A leucine on a strand of 5-hydroxyisourate hydrolase from Kluyveromyces dobzhanskii CBS 2104 lies at the heart of this target site, with valines and a proline nearby and basic residues along one edge. The binder is a 92-residue minibinder that meets it with helices 2 and 4. Every structure and binding change here comes from a computational model, and none has been observed.

Target: MENVTYPSRMEGKDTVSGKPAADVVCSVSELLLNDDNTDAGTVESEFQFALGKTNSDGRVTQWVFEPNPSERSRLRELGIIEQSANKLDWQVLKPGHYKIRFHVGKYFRQKKETSFFPFVDIVFEVSDTRHYHIPLLLSNFGYTTYRGS

Starting binder: MISAEELFELIKEEYKDEISDNNFLYIELILDIFDDDPETIEKLYKDFKKNKPDVSKLFKLFSDALKYKDNAKNGKIGDMTKIKSKKGKGKQ

Mutations are always in the binder. Each design is built on and compared with the baseline, the best sequence so far.

## Design 1

Q: Binder L29 rests on target L51, G52 and K53, and L66 on L51. D32 pairs with target K53 and K106, and D35 with K106. Would predicted binding be better or worse after L29Q+D32E+D35E+L66T?

A: Far worse. No reliable pose emerges. Both acids keep their charge, so the likelier cause is replacing two leucines with polar residues over hydrophobic L51.

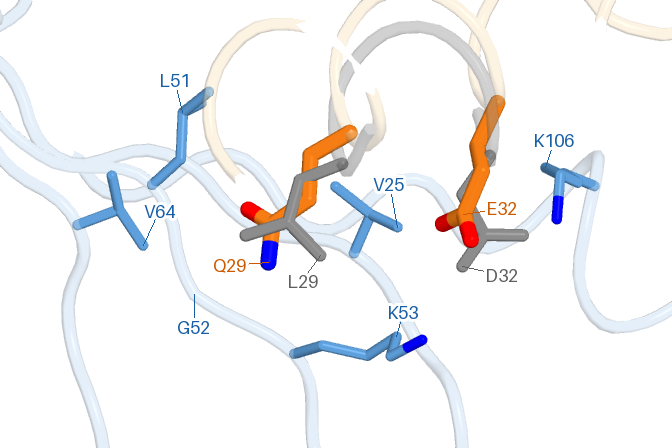
L29Q and D32E near target L51, K53 and K106, with old side chains gray, new ones orange and target residues blue. These views use one predicted model apiece and draw its polar contacts as dashes; a bond that most other predictions lack is treated as absent in the text.

## Design 2

Q: Binder D70, on helix 4, has no lasting target contact. Does D70L improve on the baseline?

A: Yes, predicted binding improves, and this becomes the baseline. L70 lies against target Q48, the pose shifts, and binder D35 pairs with target R109. Leucine probably offers a packing surface that the short, charged aspartate lacks.

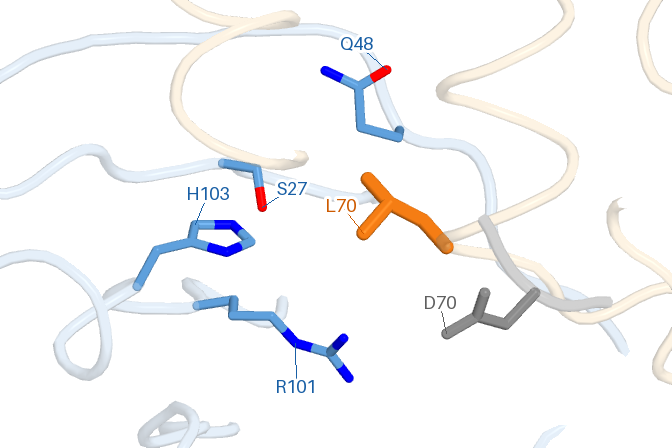
D70L near target Q48 and R101, with the old binder overlaid on the new pose.

## Design 3

Q: Binder Y26 spans target L51 and V64 through P67, I33 meets target V25 and H103, and Q92 is free. How does predicted affinity change with Y26M+I33F+Q92Y?

A: It falls steeply, leaving no dependable pose. Methionine may be a poor substitute for the broad ring, or phenylalanine may crowd the space at 33.

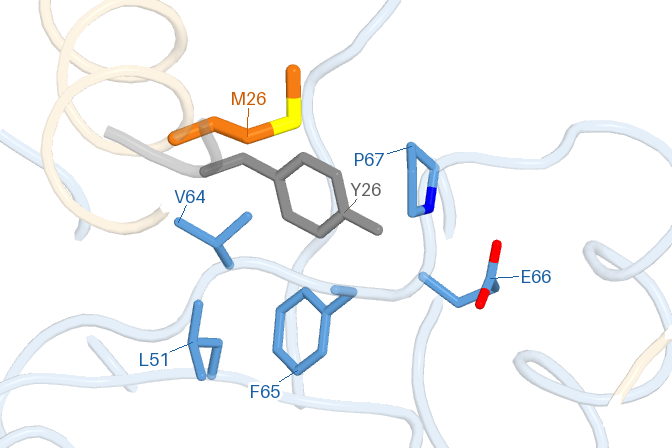
Y26M beside target L51, V64, F65 and P67.

## Design 4

Q: Binder N22 hydrogen-bonds to target Q62, E28 grazes K53, L29 covers V25 and L51 through K53, and Q92 is free. Does N22K+E28Q+L29M+Q92L hurt or help?

A: It hurts badly in the model. K22 and M29 reach target V64, but the binder moves, and its N23, L25 and Y26 lose contacts with target P67, V64 and F65 respectively. The new side chains may displace helix 2, though none is tested alone.

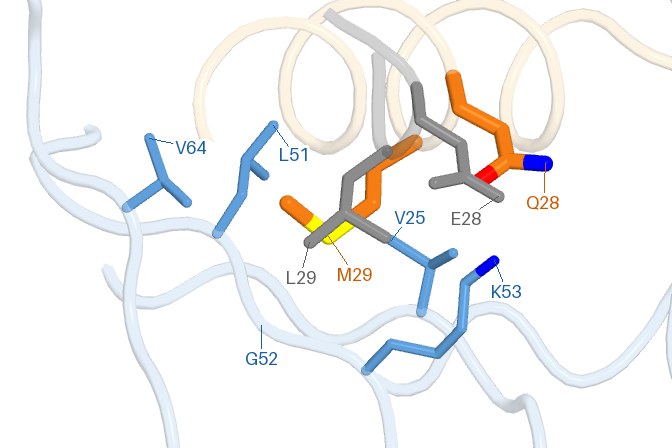
L29M and E28Q near target V25, L51 and K53.

## Design 5

Q: Binder K87 sits in a loop without steady target contact. With K87V, would the complex be more or less stable?

A: About equally stable, by prediction. Valine finds no partner either, and the baseline stays.

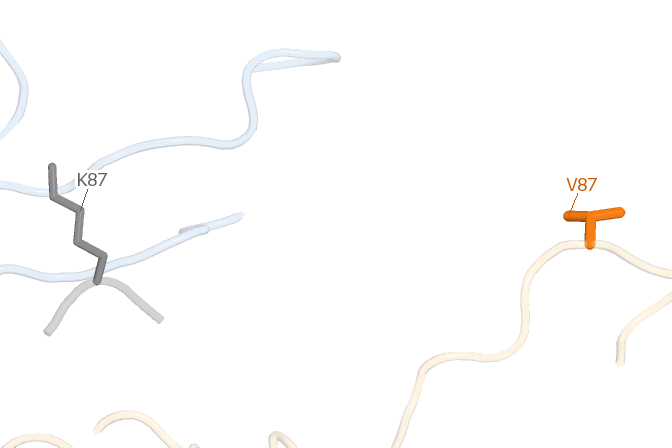
K87V, with the old binder overlaid on the new pose and no target residue close enough to draw.

## Design 6

Q: Binder N23 and F59 touch target P67, L25 touches V64, and D36 pairs with R109. Would binding be better or worse after N23D+L25M+D36E+F59Q?

A: Much worse, the model predicts. M25 adds target Q62, but D23 leaves P67, E36 loses the salt bridge, and L70 comes off target Q48 as the pose changes. More polar side chains plausibly suit the proline's nonpolar ring poorly.

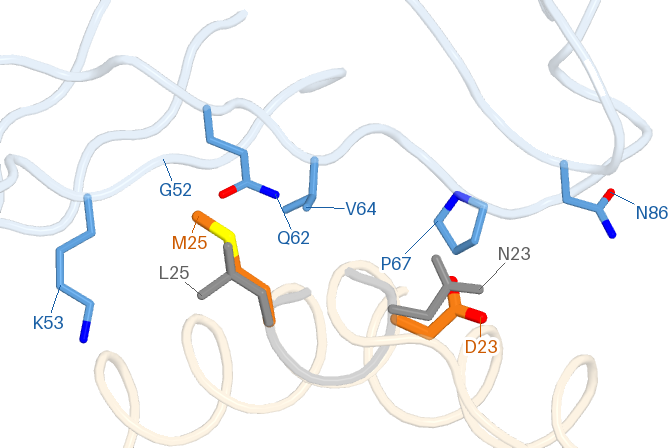
L25M and N23D near target Q62, V64 and P67.

## Design 7

Q: Binder Y26 covers target L51 and V64 through P67, and F59 meets P67. D35 contacts target K106 and R109, while N71 is free. Does Y26W+D35S+F59Y+N71D beat the baseline?

A: No, predicted binding is on a par, so nothing is kept. W26 retains the stretch from V64 to P67 but loses L51, Y59 still meets P67, and S35 only brushes K106. Aromatic replacements seem tolerable in this combination.

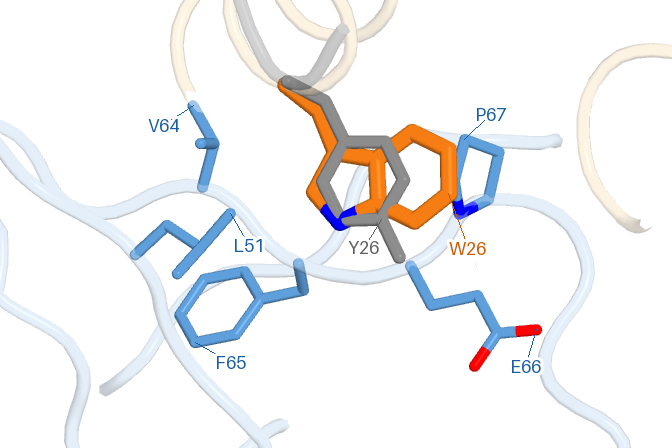
Y26W against target L51, V64, F65 and P67.

## Design 8

Q: Binder Y26 and D35 start from those same contacts, while F62 and S85 have no steady ones. What happens to predicted affinity with Y26W+D35S+F62I+S85D?

A: It drops sharply. W26 adds target A50, but the pose moves, parting binder N22 from target Q62 and L29 from V25. Design 7 shares the first two mutations, which points to the accompanying ones. Perhaps F62 supports the binder's own fold; the contacts do not settle it.

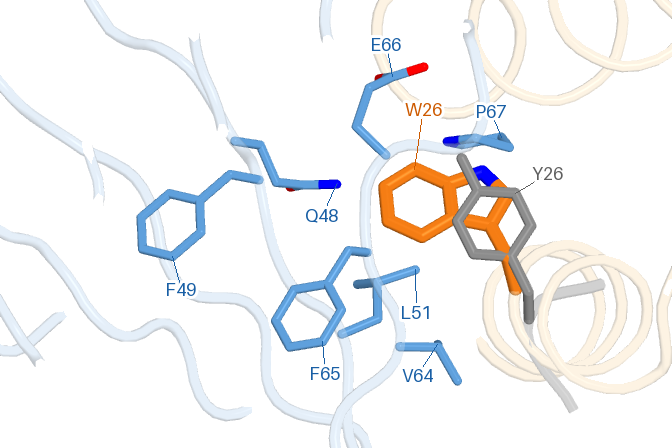
Y26W among target F49, L51, F65 and P67.

## Design 9

Q: Binder N23 touches target P67, D32 pairs with K106, D35 pairs with R109, and S63 hydrogen-bonds to E66. Does N23H+D32E+D35W+S63F hurt or help?

A: It hurts predicted binding. E32 pairs with both target lysines, K53 and K106, and W35 lies on K106 and Q110. However, F63 cannot hydrogen-bond to target E66, and binder K67 loses its salt bridge there, which may outweigh the gains.

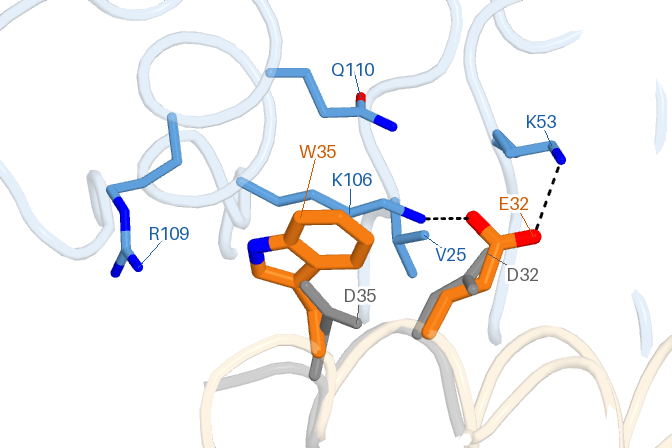
D32E and D35W near target K53, K106, R109 and Q110.

## Design 10

Q: Binder N22 hydrogen-bonds to target Q62, N23 touches P67, and D32 meets V25 and K106. Would N22G+N23W+D32W make the complex more or less stable?

A: Far less stable, as computed. W23 reaches target N86 and L88, but W32 forfeits the salt bridge, and the shifted binder's Y26 leaves target F65 and E66. Bulky rings may push the helix out of place, and glycine may weaken it.

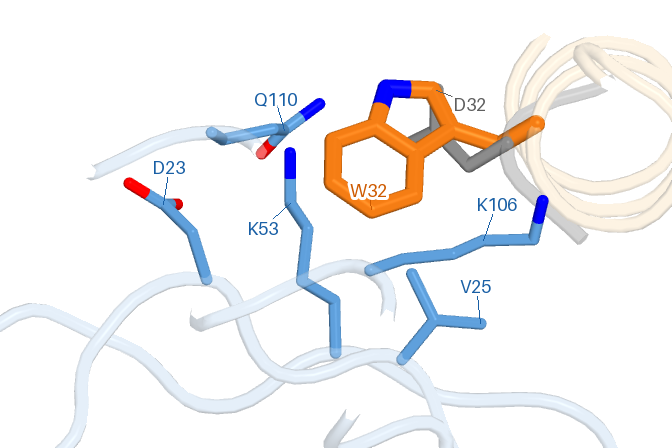
D32W near target V25, K53, K106 and Q110.

## Design 11

Q: Binder I30 rests on target L51, D32 pairs with K106, and F59 lies on P67. Would binding be better or worse after I30S+D32E+F59L?

A: Better, by prediction, giving a new baseline. S30 only skims L51, L59 keeps P67, and the longer E32 pairs with target K53 while lying along K106. Smaller side chains may let the helices settle differently, but the credit belongs to the set.

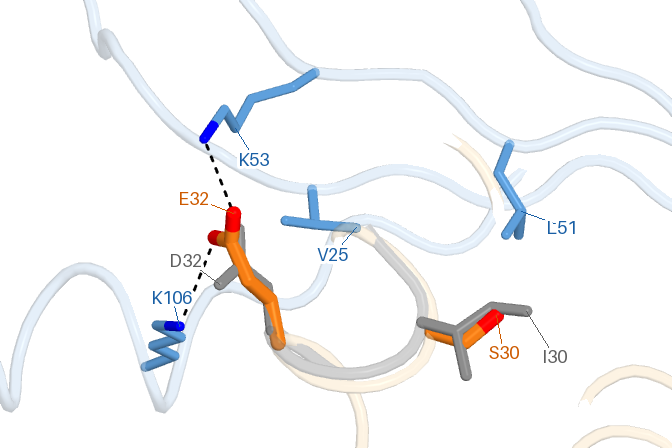
D32E and I30S near target V25, L51, K53 and K106.

## Design 12

Q: Binder L29 covers target V25 and L51 through K53, S63 hydrogen-bonds to E66, and L70 now rests on E46. Does L29F+S63F+L70D improve on the baseline?

A: No, predicted binding declines greatly. F29 trades target V25 for V64, F63 loses the hydrogen bond, and D70 puts negative charge beside target E46. Repulsion probably contributes, consistent with design 2.

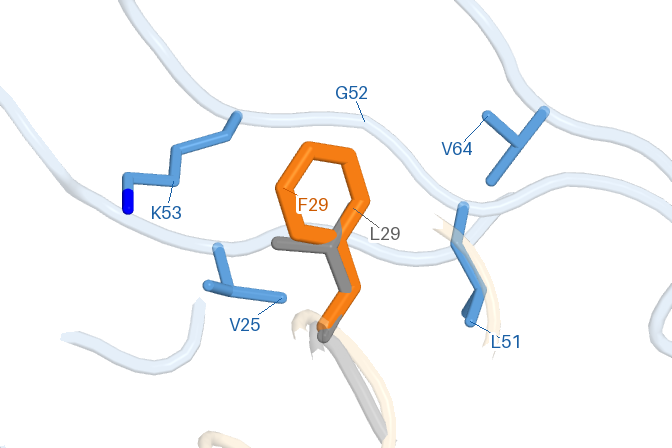
L29F against target V25, L51, K53 and V64.

## Design 13

Q: Binder D35 forms a salt bridge with target R109. How does predicted affinity respond to D35S?

A: It holds steady, and the baseline stands. S35 hardly reaches target K106, but binder D36 now pairs with that lysine, perhaps compensating.

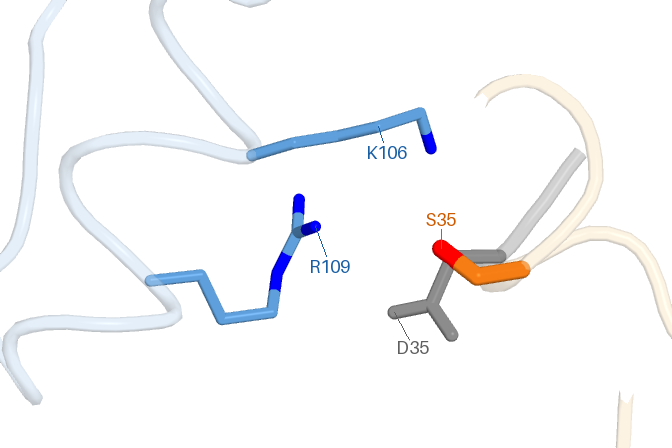
D35S beside target K106 and R109.

## Design 14

Q: Starting again from binder D35 paired with target R109, does D35Y hurt or help?

A: Neither, in the model, so D35 stays. The ring lies along target K106 and R109, whose long side chains may offer enough packing to replace the charge pair.

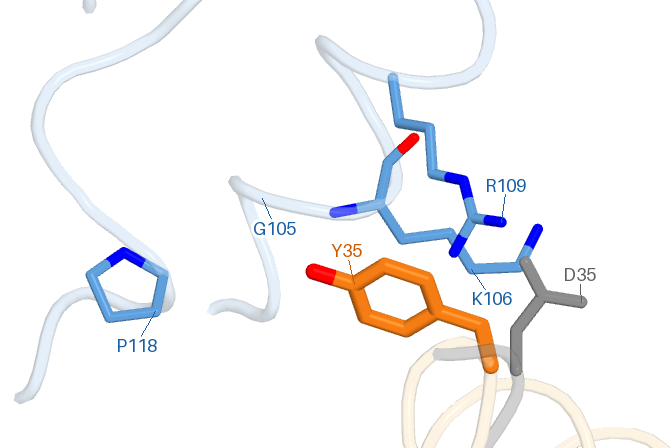
D35Y beside target K106 and R109.

## Design 15

Q: Binder S30 skims target L51, E32 pairs with K53, and L66 lightly touches Q48 and L51. Would S30V+E32W+L66A make the complex more or less stable?

A: Less stable, by prediction. W32 spreads over target D23, V25, K53, K106 and Q110 without a salt bridge. The pose shifts, pulling binder L29 off V25 and I33 off H103. As in design 10, tryptophan seems a poor exchange for the acid, though it never comes alone.

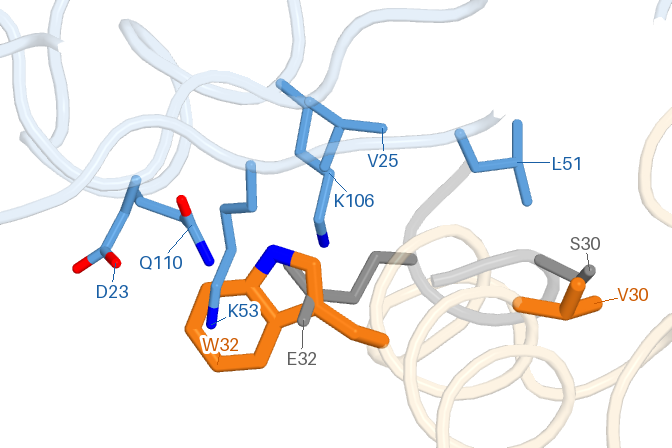
E32W and S30V near target V25, L51, K53 and K106.

## Design 16

Q: Binder N22 hydrogen-bonds to target Q62, and K73 sits near the like-charged target R101. E18 and N74 have no steady partners. Would binding be better or worse after E18K+N22D+K73S+N74D?

A: Better, the model predicts, and all four are kept. D22 meets target V64 and pairs with target K87, S73 removes the like charge, and D74 grazes target E46 and R74. In the adjusted pose, binder L66 settles onto target Q48 and L51. Better charge matching is a likely reason, though no mutation is isolated.

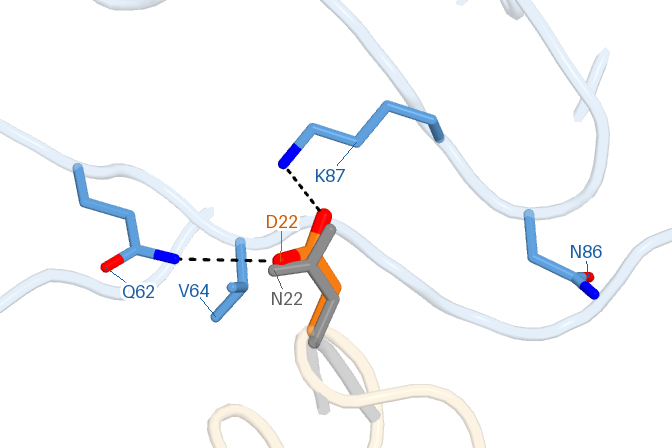
N22D near target Q62, V64 and K87.

## What the target wants

Design 16 is the best overall, with a confidently modelled interface and predicted binding far better than the start. It carries D70L, I30S+D32E+F59L and E18K+N22D+K73S+N74D.

Final binder: MISAEELFELIKEEYKDKISDDNFLYIELSLEIFDDDPETIEKLYKDFKKNKPDVSKLLKLFSDALKYKLNASDGKIGDMTKIKSKKGKGKQ

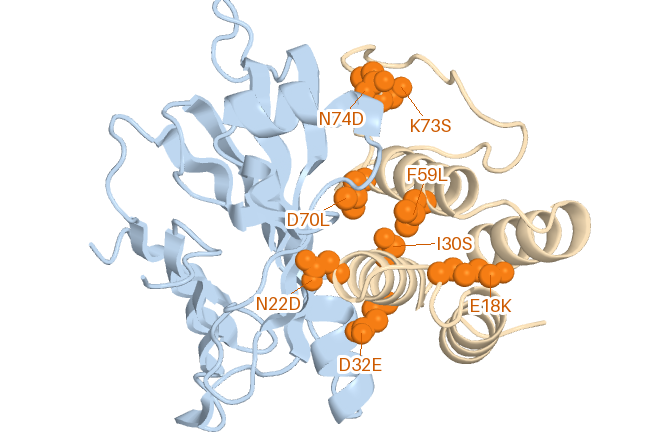
The final complex, with the target pale blue, the binder pale orange and side chains that differ from the start as orange spheres.

The predictions favor a nonpolar centre: an aromatic at binder 26 across target L51, V64, F65 and P67, and leucine at 29 over V25 and L51. Binder L25, I33, L59 and L66 surround them. Leucine at 70, against target Q48, is the only gain traced to a single mutation.

Around this centre they favor matched polar groups: an acid at binder 32 for target K53 and K106, an acid at 22 for target K87, and S63 and K67 facing target E66. Binder 35 accepts aspartate, serine or tyrosine, and 30 can be small.

They disfavor an acid at 70 and, with less certainty because these come in groups, replacing L29, tryptophan at 32, phenylalanine at 63 and positive charge near target R101. Extra contacts from a large side chain often bring no predicted gain, especially when the central residues lose theirs.